Designing a minibinder against an AidA/PixA family protein

A surface built largely from strands asks a binder to cover hydrophobic side chains while satisfying the backbone groups and charges among them. The site on this AidA/PixA family protein from Xenorhabdus bovienii poses that problem, and a 72-residue minibinder meets it with two helices and an N-terminal loop. All structures and outcomes here are computed predictions, with no measured affinity behind them.

Target sequence: MSNTFNILIGIDVDAIAEYNQFSSNMQAPKLIDPTLNPIHMLTYNGKSVTDNYASSITVSPVSKDDVILWSGVSLSPVNSPYSALITSFKADDPLIISYNLDSLLSVQGSKPVPYSDAGGNRTVTMVPFNYWQATVKAAPDSPVNIGYTGKFTLYNKDKLLGYCQWKYTLILKSN

Starting binder: VAMYNYIDFDDLSPQDQKGYKKEILEDLEDLQKMLKEVDPKTEAGRERKKHIENNIRISEDALERVLKAMAQ

In silico complex, binder last:
């Protein structure tokens, strides 16, 4: 059975909004100031995130047919009006990924979210959820560095504030 | 590829509508190339083909929506 590596991307939306780290032009999204360190990546299956503005993440050990899933969540204090939606997630150089890793595709799904209503009844709501998926085509002989650009939209409640982007490196290792 | 099904193009400026149209067309070109490269004779290839086809459908629906928004 192939392994699945989940990468959770946490976006500190309040910091991004407070420091105006967005643009009004979707063709020129604001490159997030790395000194704010507002974007964090977490994985499991024996991986640690090496975080200097969350600039890289290592996924190991990978084998052919293993799956990597990226998903995003807004990190916000209680009652924050801000949120972010990752709208695009692409490798910077498609030639580098074509040997070891498939190009990312968006995949739609849902997550169960439990809660207690005002009457104390426990229920589960299926919340729509999207992620990006890539399959390992070949285990790397030595570490492979793959640069990515993610783009996201920033909202205040239901109002679009603007456009943002960030860059990260994925490091694939077979051992 | 982009997650266009969550974008409300009617609320965007004409400049952003044009920008998204350009991105959608570029994504559709990339997706058609991916579709030609996938091996439909393996289970992994058939599963990936389904994901590519879904991304194409989302992008084609988005193209229709952005063109309609631009026509207003």
């Amino acid at each position: 059975m192939s392994n699945t590596f989940n990468i959770l991307i946490g976006i500190d939306v309040d910091a991004i909004a407070e420091y105006n780290q967005f643009s009004s032009n979707m063709q020129a999204p604001k490159l997030i100031d790395p000194t704010l360190n507002p974007i964090h990546m977490l994985t499991y299956n024996g991986k640690s995130v090496t975080d200097n503005y969350a600039s890289s993440i290592t996924v190991s050990p990978v084998s052919k047919d293993d799956v990597i899933l990226w998903s995003g969540v807004s990190l916000s204090p209680v009652n924050s009006p801000y949120s972010a939606l990752i709208t695009s997630f692409k490798a910077d150089d498609p030639l580098i990924i074509s040997y070891n890793l498939d190009s990312l595709l968006s995949v739609q799904g849902s997550k169960p979210v439990p809660y207690s209503d005002a009457g104390g009844n426990r229920t589960v709501t299926m919340v729509p959820f999207n992620y990006w998926q890539a399959t390992v085509k070949a285990a790397p002989d030595s570490p492979v560095n793959i640069g990515y650009t993610g783009k996201f939209t920033l909202y205040n409640k239901d109002k679009l504030l603007g456009y943002c982007q960030w860059k990260y490196t994925l490091i694939l290792k077979s051992n | 590829v982009a997650m266009y099904n969550y974008i409300d193009f009617d609320d965007l400026s004409p400049q952003d509508q044009k920008g998204y149209k350009k991105e959608i067309l570029e994504d559709l070109e990339d997706l058609q190339k991916m579709l030609k490269e996938v091996d439909p004779k393996t289970e992994a290839g058939r599963e990936r083909k389904k994901h590519i086809e879904n991304n194409i459908r989302i992008s084609e629906d988005a193209l229709e929506r952005v063109l309609k928004a631009m026509a207003q």

In the starting model, the binder's loop lies against target Leu85, Thr87, Asn130 and Trp132. Helix 1 covers target Met26 and Tyr163 and pairs with Lys90 and Lys151, while helix 2 runs along target Asp102 to Val107. Each step is compared with the working design, the best so far.

The first step is Tyr6Phe/Gln15Tyr. Loop residue Tyr6 rests on target Leu85 and hydrogen-bonds to Asn130, while Gln15 in helix 1 grazes target Asn25 and Gln27. The pair is predicted to be deleterious. Phe6 keeps the packing, and Tyr15 settles against both target amides. Losing the hydroxyl's hydrogen bond may cost something, though either change could be responsible.

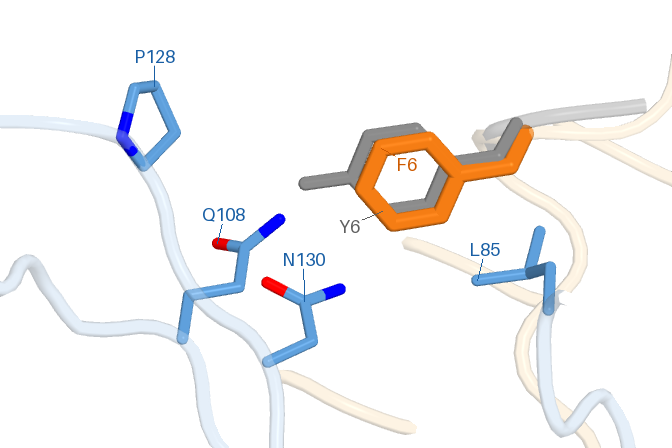
Tyr6Phe near target Leu85 and Asn130, with the old side chain gray, the new one orange and target residues blue. Throughout, dashed lines are the polar contacts of just the one model drawn; the text goes by what most predictions agree on, which may be fewer bonds.

Leu12Ser/Arg48Ser replaces a loop leucine that brushes target Leu160 and Tyr163, and a helix 2 arginine that forms a salt bridge with target Asp102, bonds to the Ser103 backbone and lies on Leu105. This variant underperforms in silico. Neither serine holds a steady contact, and the loss of arginine's charge and reach is a plausible cause.

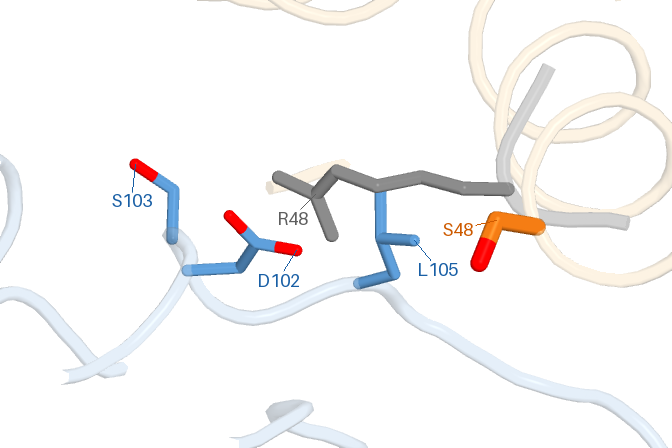
Arg48Ser beside target Asp102, Ser103 and Leu105.

Next comes Val1Met/Asp16Asn. The terminal valine sits loosely among the target's strands, and Asp16 in helix 1 both touches and hydrogen-bonds to target Met26 and Tyr163. The result outperforms the starting binder in silico and becomes the working design. The Met1 backbone bonds to target Trp132, while Asn16 trades the bond to target Tyr163 for one to the Ser24 backbone. Unlike a carboxylate, an amide can donate to backbone carbonyls, which may suit this target loop, but the changes are not tested separately.

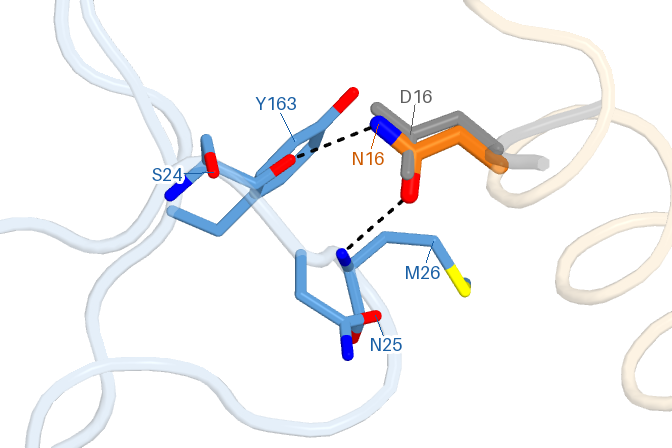
Asp16Asn with target Ser24, Met26 and Tyr163.

Ala2Gln/Leu12Tyr enlarges two loop residues in only glancing contact, Ala2 with target Thr87 and Leu12 with target Leu160 and Tyr163. The predicted effect is strongly deleterious. Both new side chains press against those neighbours, yet binder Tyr6 leaves target Leu85. The added bulk may shift the loop out of a better arrangement.

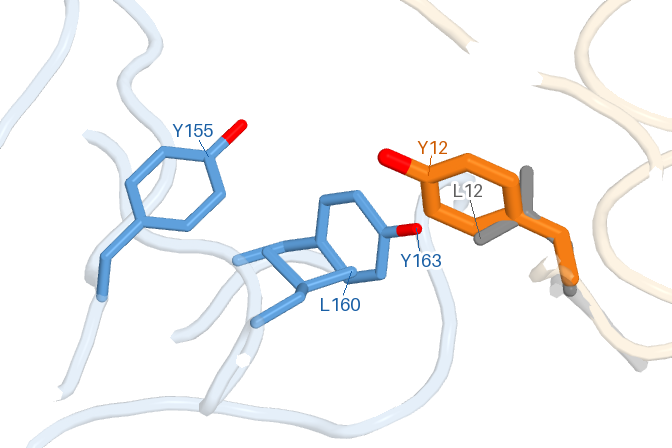
Leu12Tyr near target Tyr155, Leu160 and Tyr163.

In Ala2Gly/His51Leu, the alanine near target Thr87 loses its methyl, and the helix 2 histidine lying on target Val107 becomes aliphatic. The step is predicted to be neutral and is not retained. Leu51 additionally reaches target Leu105 and Gln133, so broader contact need not mean a better design.

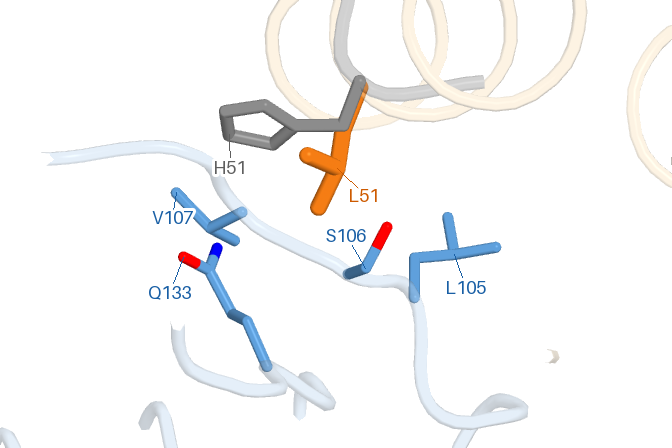
His51Leu against target Leu105, Val107 and Gln133.

Met3Leu/Tyr20Trp alters two packing residues. Met3 in the loop covers target Leu85, Asn130 and Trp132 and pairs its backbone with Thr87, while Tyr20 in helix 1 covers target Met26 and Tyr163. In silico the variant only matches the working design, which stays. Leu3 keeps the packing without the backbone bond, and Trp20 extends to target Thr87. The effects may cancel, or both may be small.

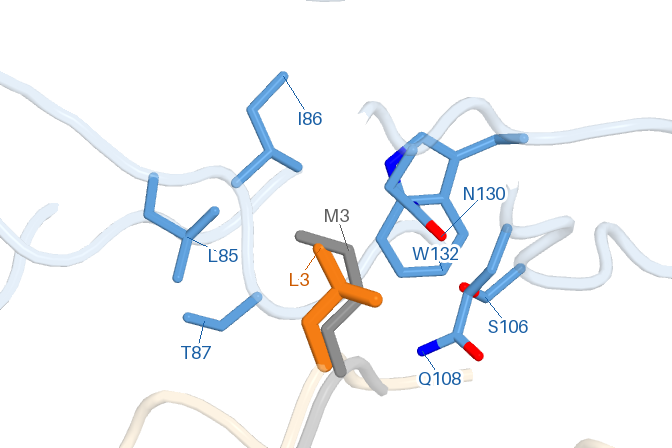
Met3Leu among target Leu85, Thr87, Asn130 and Trp132.

Ala2Gly/Met3Asn again trims the alanine beside target Thr87, and puts an amide where methionine meets target Leu85, Asn130 and Trp132. This combination is predicted to be beneficial and is carried forward. Asn3 preserves the backbone pairing with target Thr87 and hydrogen-bonds to Ser106 and Asn130, while binder Met1 gains backbone pairing with target Phe89. Glycine's flexibility may help the terminus lie along the strand as asparagine satisfies nearby polar groups, though neither change is isolated.

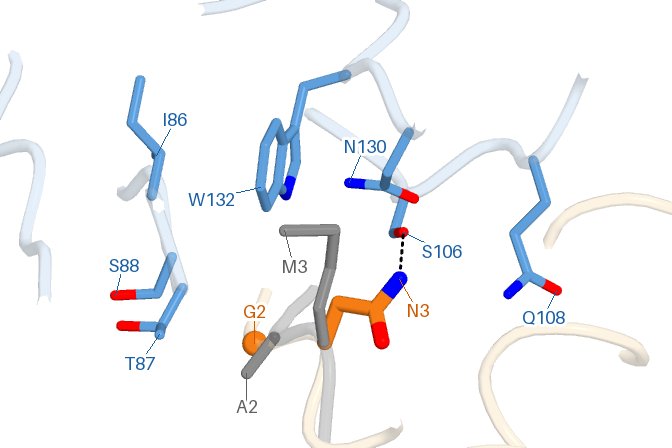
Ala2Gly/Met3Asn with target Thr87, Ser88, Ser106 and Asn130.

Met1Val/Ala44Lys follows. Met1 leans on target Leu105 and bonds through its backbone to Phe89 and Trp132, and Ala44 in helix 2 just reaches target Asp65. The prediction is neutral, leaving the working design unchanged. Val1 keeps the backbone bonds and Lys44 bonds to target Ser2, suggesting that methionine's side-chain packing is dispensable.

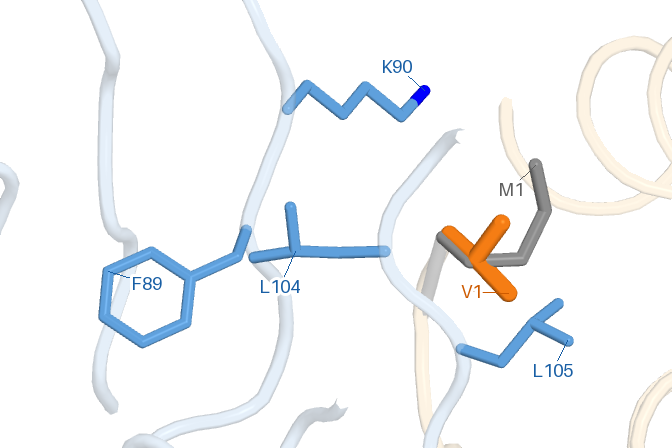
Met1Val near target Phe89, Lys90 and Leu105.

Met1Val/Tyr20Trp removes the same methionine from target Leu105 and enlarges the ring over target Met26 and Tyr163. It performs about as well as the working design in silico and is set aside. Val1 again holds the backbone bonds, and Trp20 reaches target Thr87, but binder Glu23 loses its salt bridge to target Lys151. Tryptophan appears tolerated, without evident advantage.

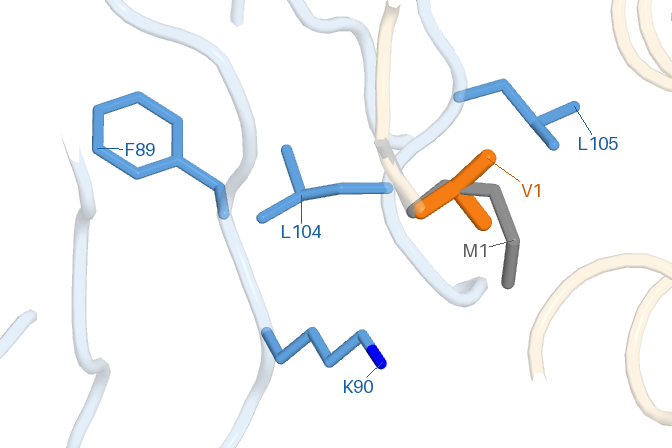
Met1Val beside target Phe89, Leu104 and Leu105.

Gly19Asn/Leu31Ser changes two helix 1 residues at the fringe of the interface, Gly19 near target Met26 and Gln27, and Leu31 near target Leu105. The variant underperforms by a wide margin in silico. Asn19 meets its neighbours more closely, Ser31 has no stable contact, and binder Met1 loses its backbone bonds. Leucine may support the binder's own fold, or asparagine may crowd the helix against the target.

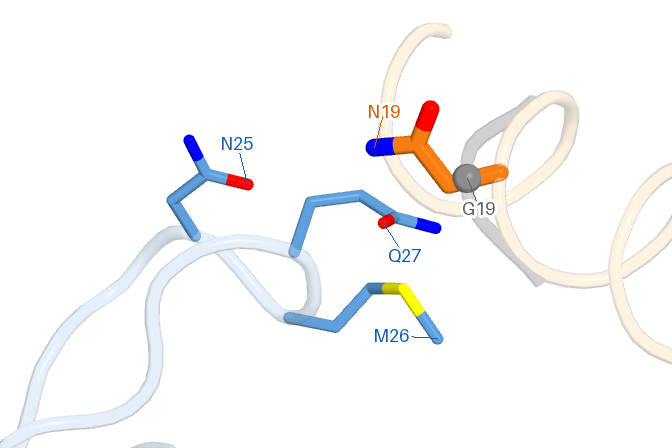
Gly19Asn facing target Asn25, Met26 and Gln27.

On helix 2, Asn55Tyr/Ile58Leu replaces an asparagine that touches target Leu105 and bonds to the Ser106 backbone, and an isoleucine that skims target Ser106 and Gln108. A deleterious effect is predicted. Tyr55 keeps the asparagine's contacts, Leu58 makes no lasting ones, and the bonds from binder Met1 to target Trp132 and binder Asn3 to target Asn130 disappear. The larger ring may disturb the neighbouring terminus.

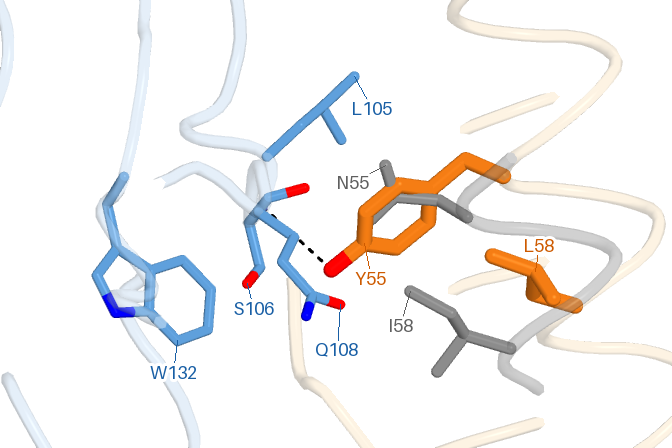
Asn55Tyr/Ile58Leu near target Leu105, Ser106, Gln108 and Trp132.

Leu12Phe/Lys22Pro involves the loop leucine at the edge of target Leu160 and Tyr163, and a helix 1 lysine in faint contact with target Gln27. It is predicted to be severely deleterious. Phe12 rests on target Leu160, but binder Asn3 loses its side-chain hydrogen bonds and binder Tyr20 leaves target Tyr163. Proline, lacking a backbone NH, may distort the helix, although every variant that replaces Leu12 also fares worse.

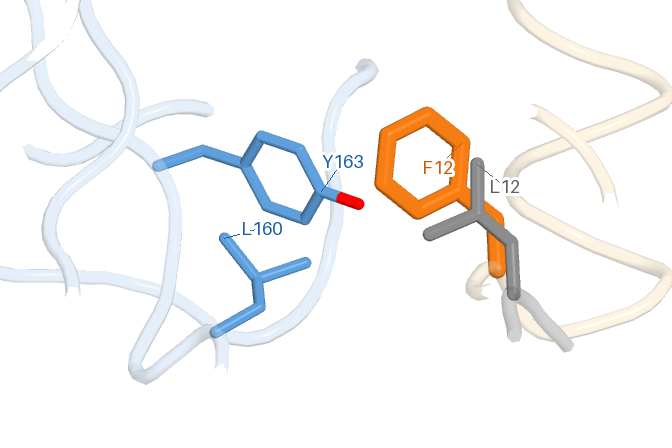
Leu12Phe beside target Leu160 and Tyr163.

Asn16Gln/Asp27Asn lengthens the amide bonded to the backbone of target Ser24 and Met26, and neutralizes the helix 1 carboxylate paired with target Lys90. In silico this falls far below the working design. The complex cannot be modelled with confidence, so no new contacts can be assigned. Exact reach at position 16, charge at position 27, or both may be important.

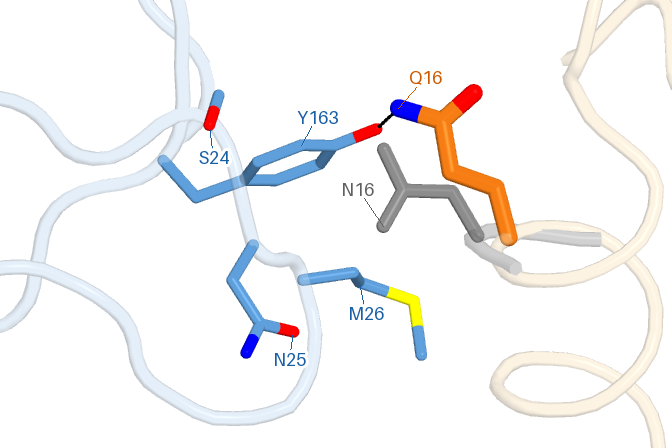
Asn16Gln with target Ser24, Asn25, Met26 and Tyr163.

Tyr6Trp/Gly19Arg adds bulk where Tyr6 now rests only on target Leu85 and Gly19 lies close to target Met26 and Gln27. The predicted penalty is large. Trp6 sits instead against target Thr87, Thr153 and Tyr163, Arg19 meets target Gln27, and binder Asn16 loses contact with target Tyr163. The loop appears to rearrange, and the close approach at position 19 may leave little room for a side chain.

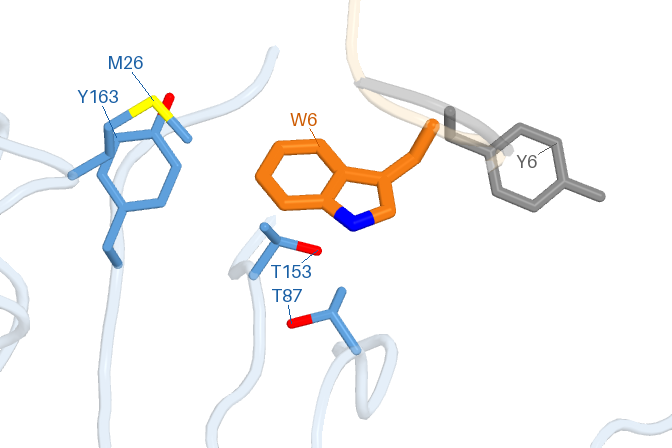
Tyr6Trp near target Met26, Thr87, Thr153 and Tyr163, with the old binder laid onto the new pose.

With Asn3Ile/Tyr6Leu, aliphatic groups replace the amide bonded to target Ser106 and Asn130 and the ring on target Leu85. The pair underperforms in silico. Ile3 retains backbone pairing and lies against target Asn130 and Trp132, and Leu6 still touches target Leu85. Such packing may not repay the lost hydrogen bonds or aromatic surface.

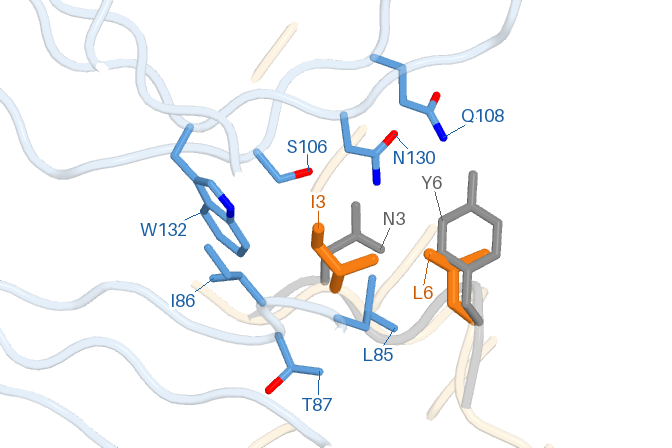
Asn3Ile/Tyr6Leu among target Leu85, Ser106, Asn130 and Trp132.

Met1Glu/Arg48Lys changes two residues that share target Leu105, with Met1 also bonded to target Phe89 and Trp132, and Arg48 to target Asp102 and Ser103. The outcome is predicted to be deleterious. Glu1 switches its backbone pairing to target Leu104, while Lys48 keeps the salt bridge but loses target Ser103 and Leu105. A carboxylate may fit poorly beside leucine, and lysine may be an incomplete substitute for the broad guanidinium group.

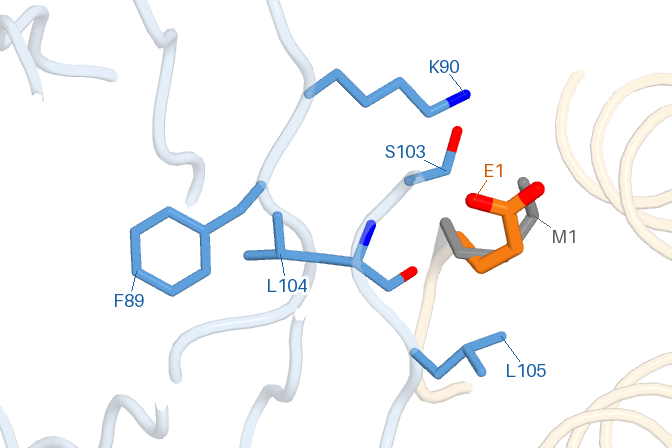
Met1Glu near target Phe89, Lys90, Leu104 and Leu105.

Glu23Lys/His51Phe reverses the charge of a helix 1 residue that touches target Met26 and pairs with Lys151, and replaces the histidine on target Val107. The variant underperforms the working design in silico. Phe51 adds contact with target Gln133, but the salt bridge to target Lys151 disappears, as does that from binder Asp27 to target Lys90. Repulsion near these target lysines is a likely explanation.

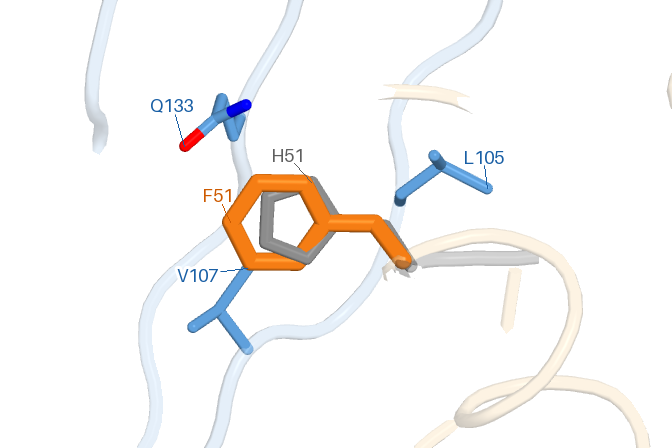
His51Phe against target Leu105, Val107 and Gln133.

The best design overall carries Val1Met/Ala2Gly/Met3Asn/Asp16Asn. It outperforms the starting binder in silico, and its interface is predicted with confidence.

Final binder: MGNYNYIDFDDLSPQNQKGYKKEILEDLEDLQKMLKEVDPKTEAGRERKKHIENNIRISEDALERVLKAMAQ

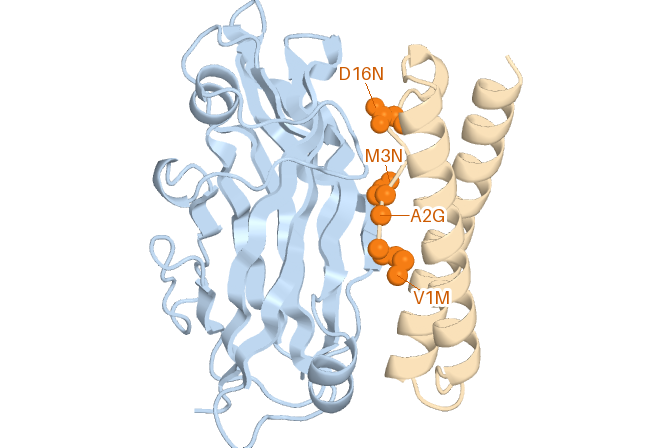
The final complex, with the target pale blue, the binder pale orange and side chains that differ from the start as orange spheres.

The predictions favor a binder whose N-terminal backbone pairs with target Thr87 and Phe89, with methionine or valine at position 1, a small residue at 2, and asparagine at 3 to bond with target Ser106 and Asn130. They favor tyrosine at 6 over target Leu85, a short amide at 16 for the backbone of target Ser24 and Met26, and an aromatic ring at 20 over target Met26 and Tyr163. Acids at binder positions 23 and 27 complement target Lys151 and Lys90. On helix 2, arginine at 48 suits target Asp102 and Ser103, histidine or leucine at 51 covers target Val107, and a compact amide at 55 meets target Ser106.

Because the changes come in pairs, these individual preferences remain inferences. The predictions discourage proline within helix 1, an acid at position 1, a base at 23, and replacement of binder Leu12, Gly19 or Leu31, however slight their target contacts appear. In these models, extra packing is a poor trade when it comes at the expense of the hydrogen bonds and charge pairs already in place.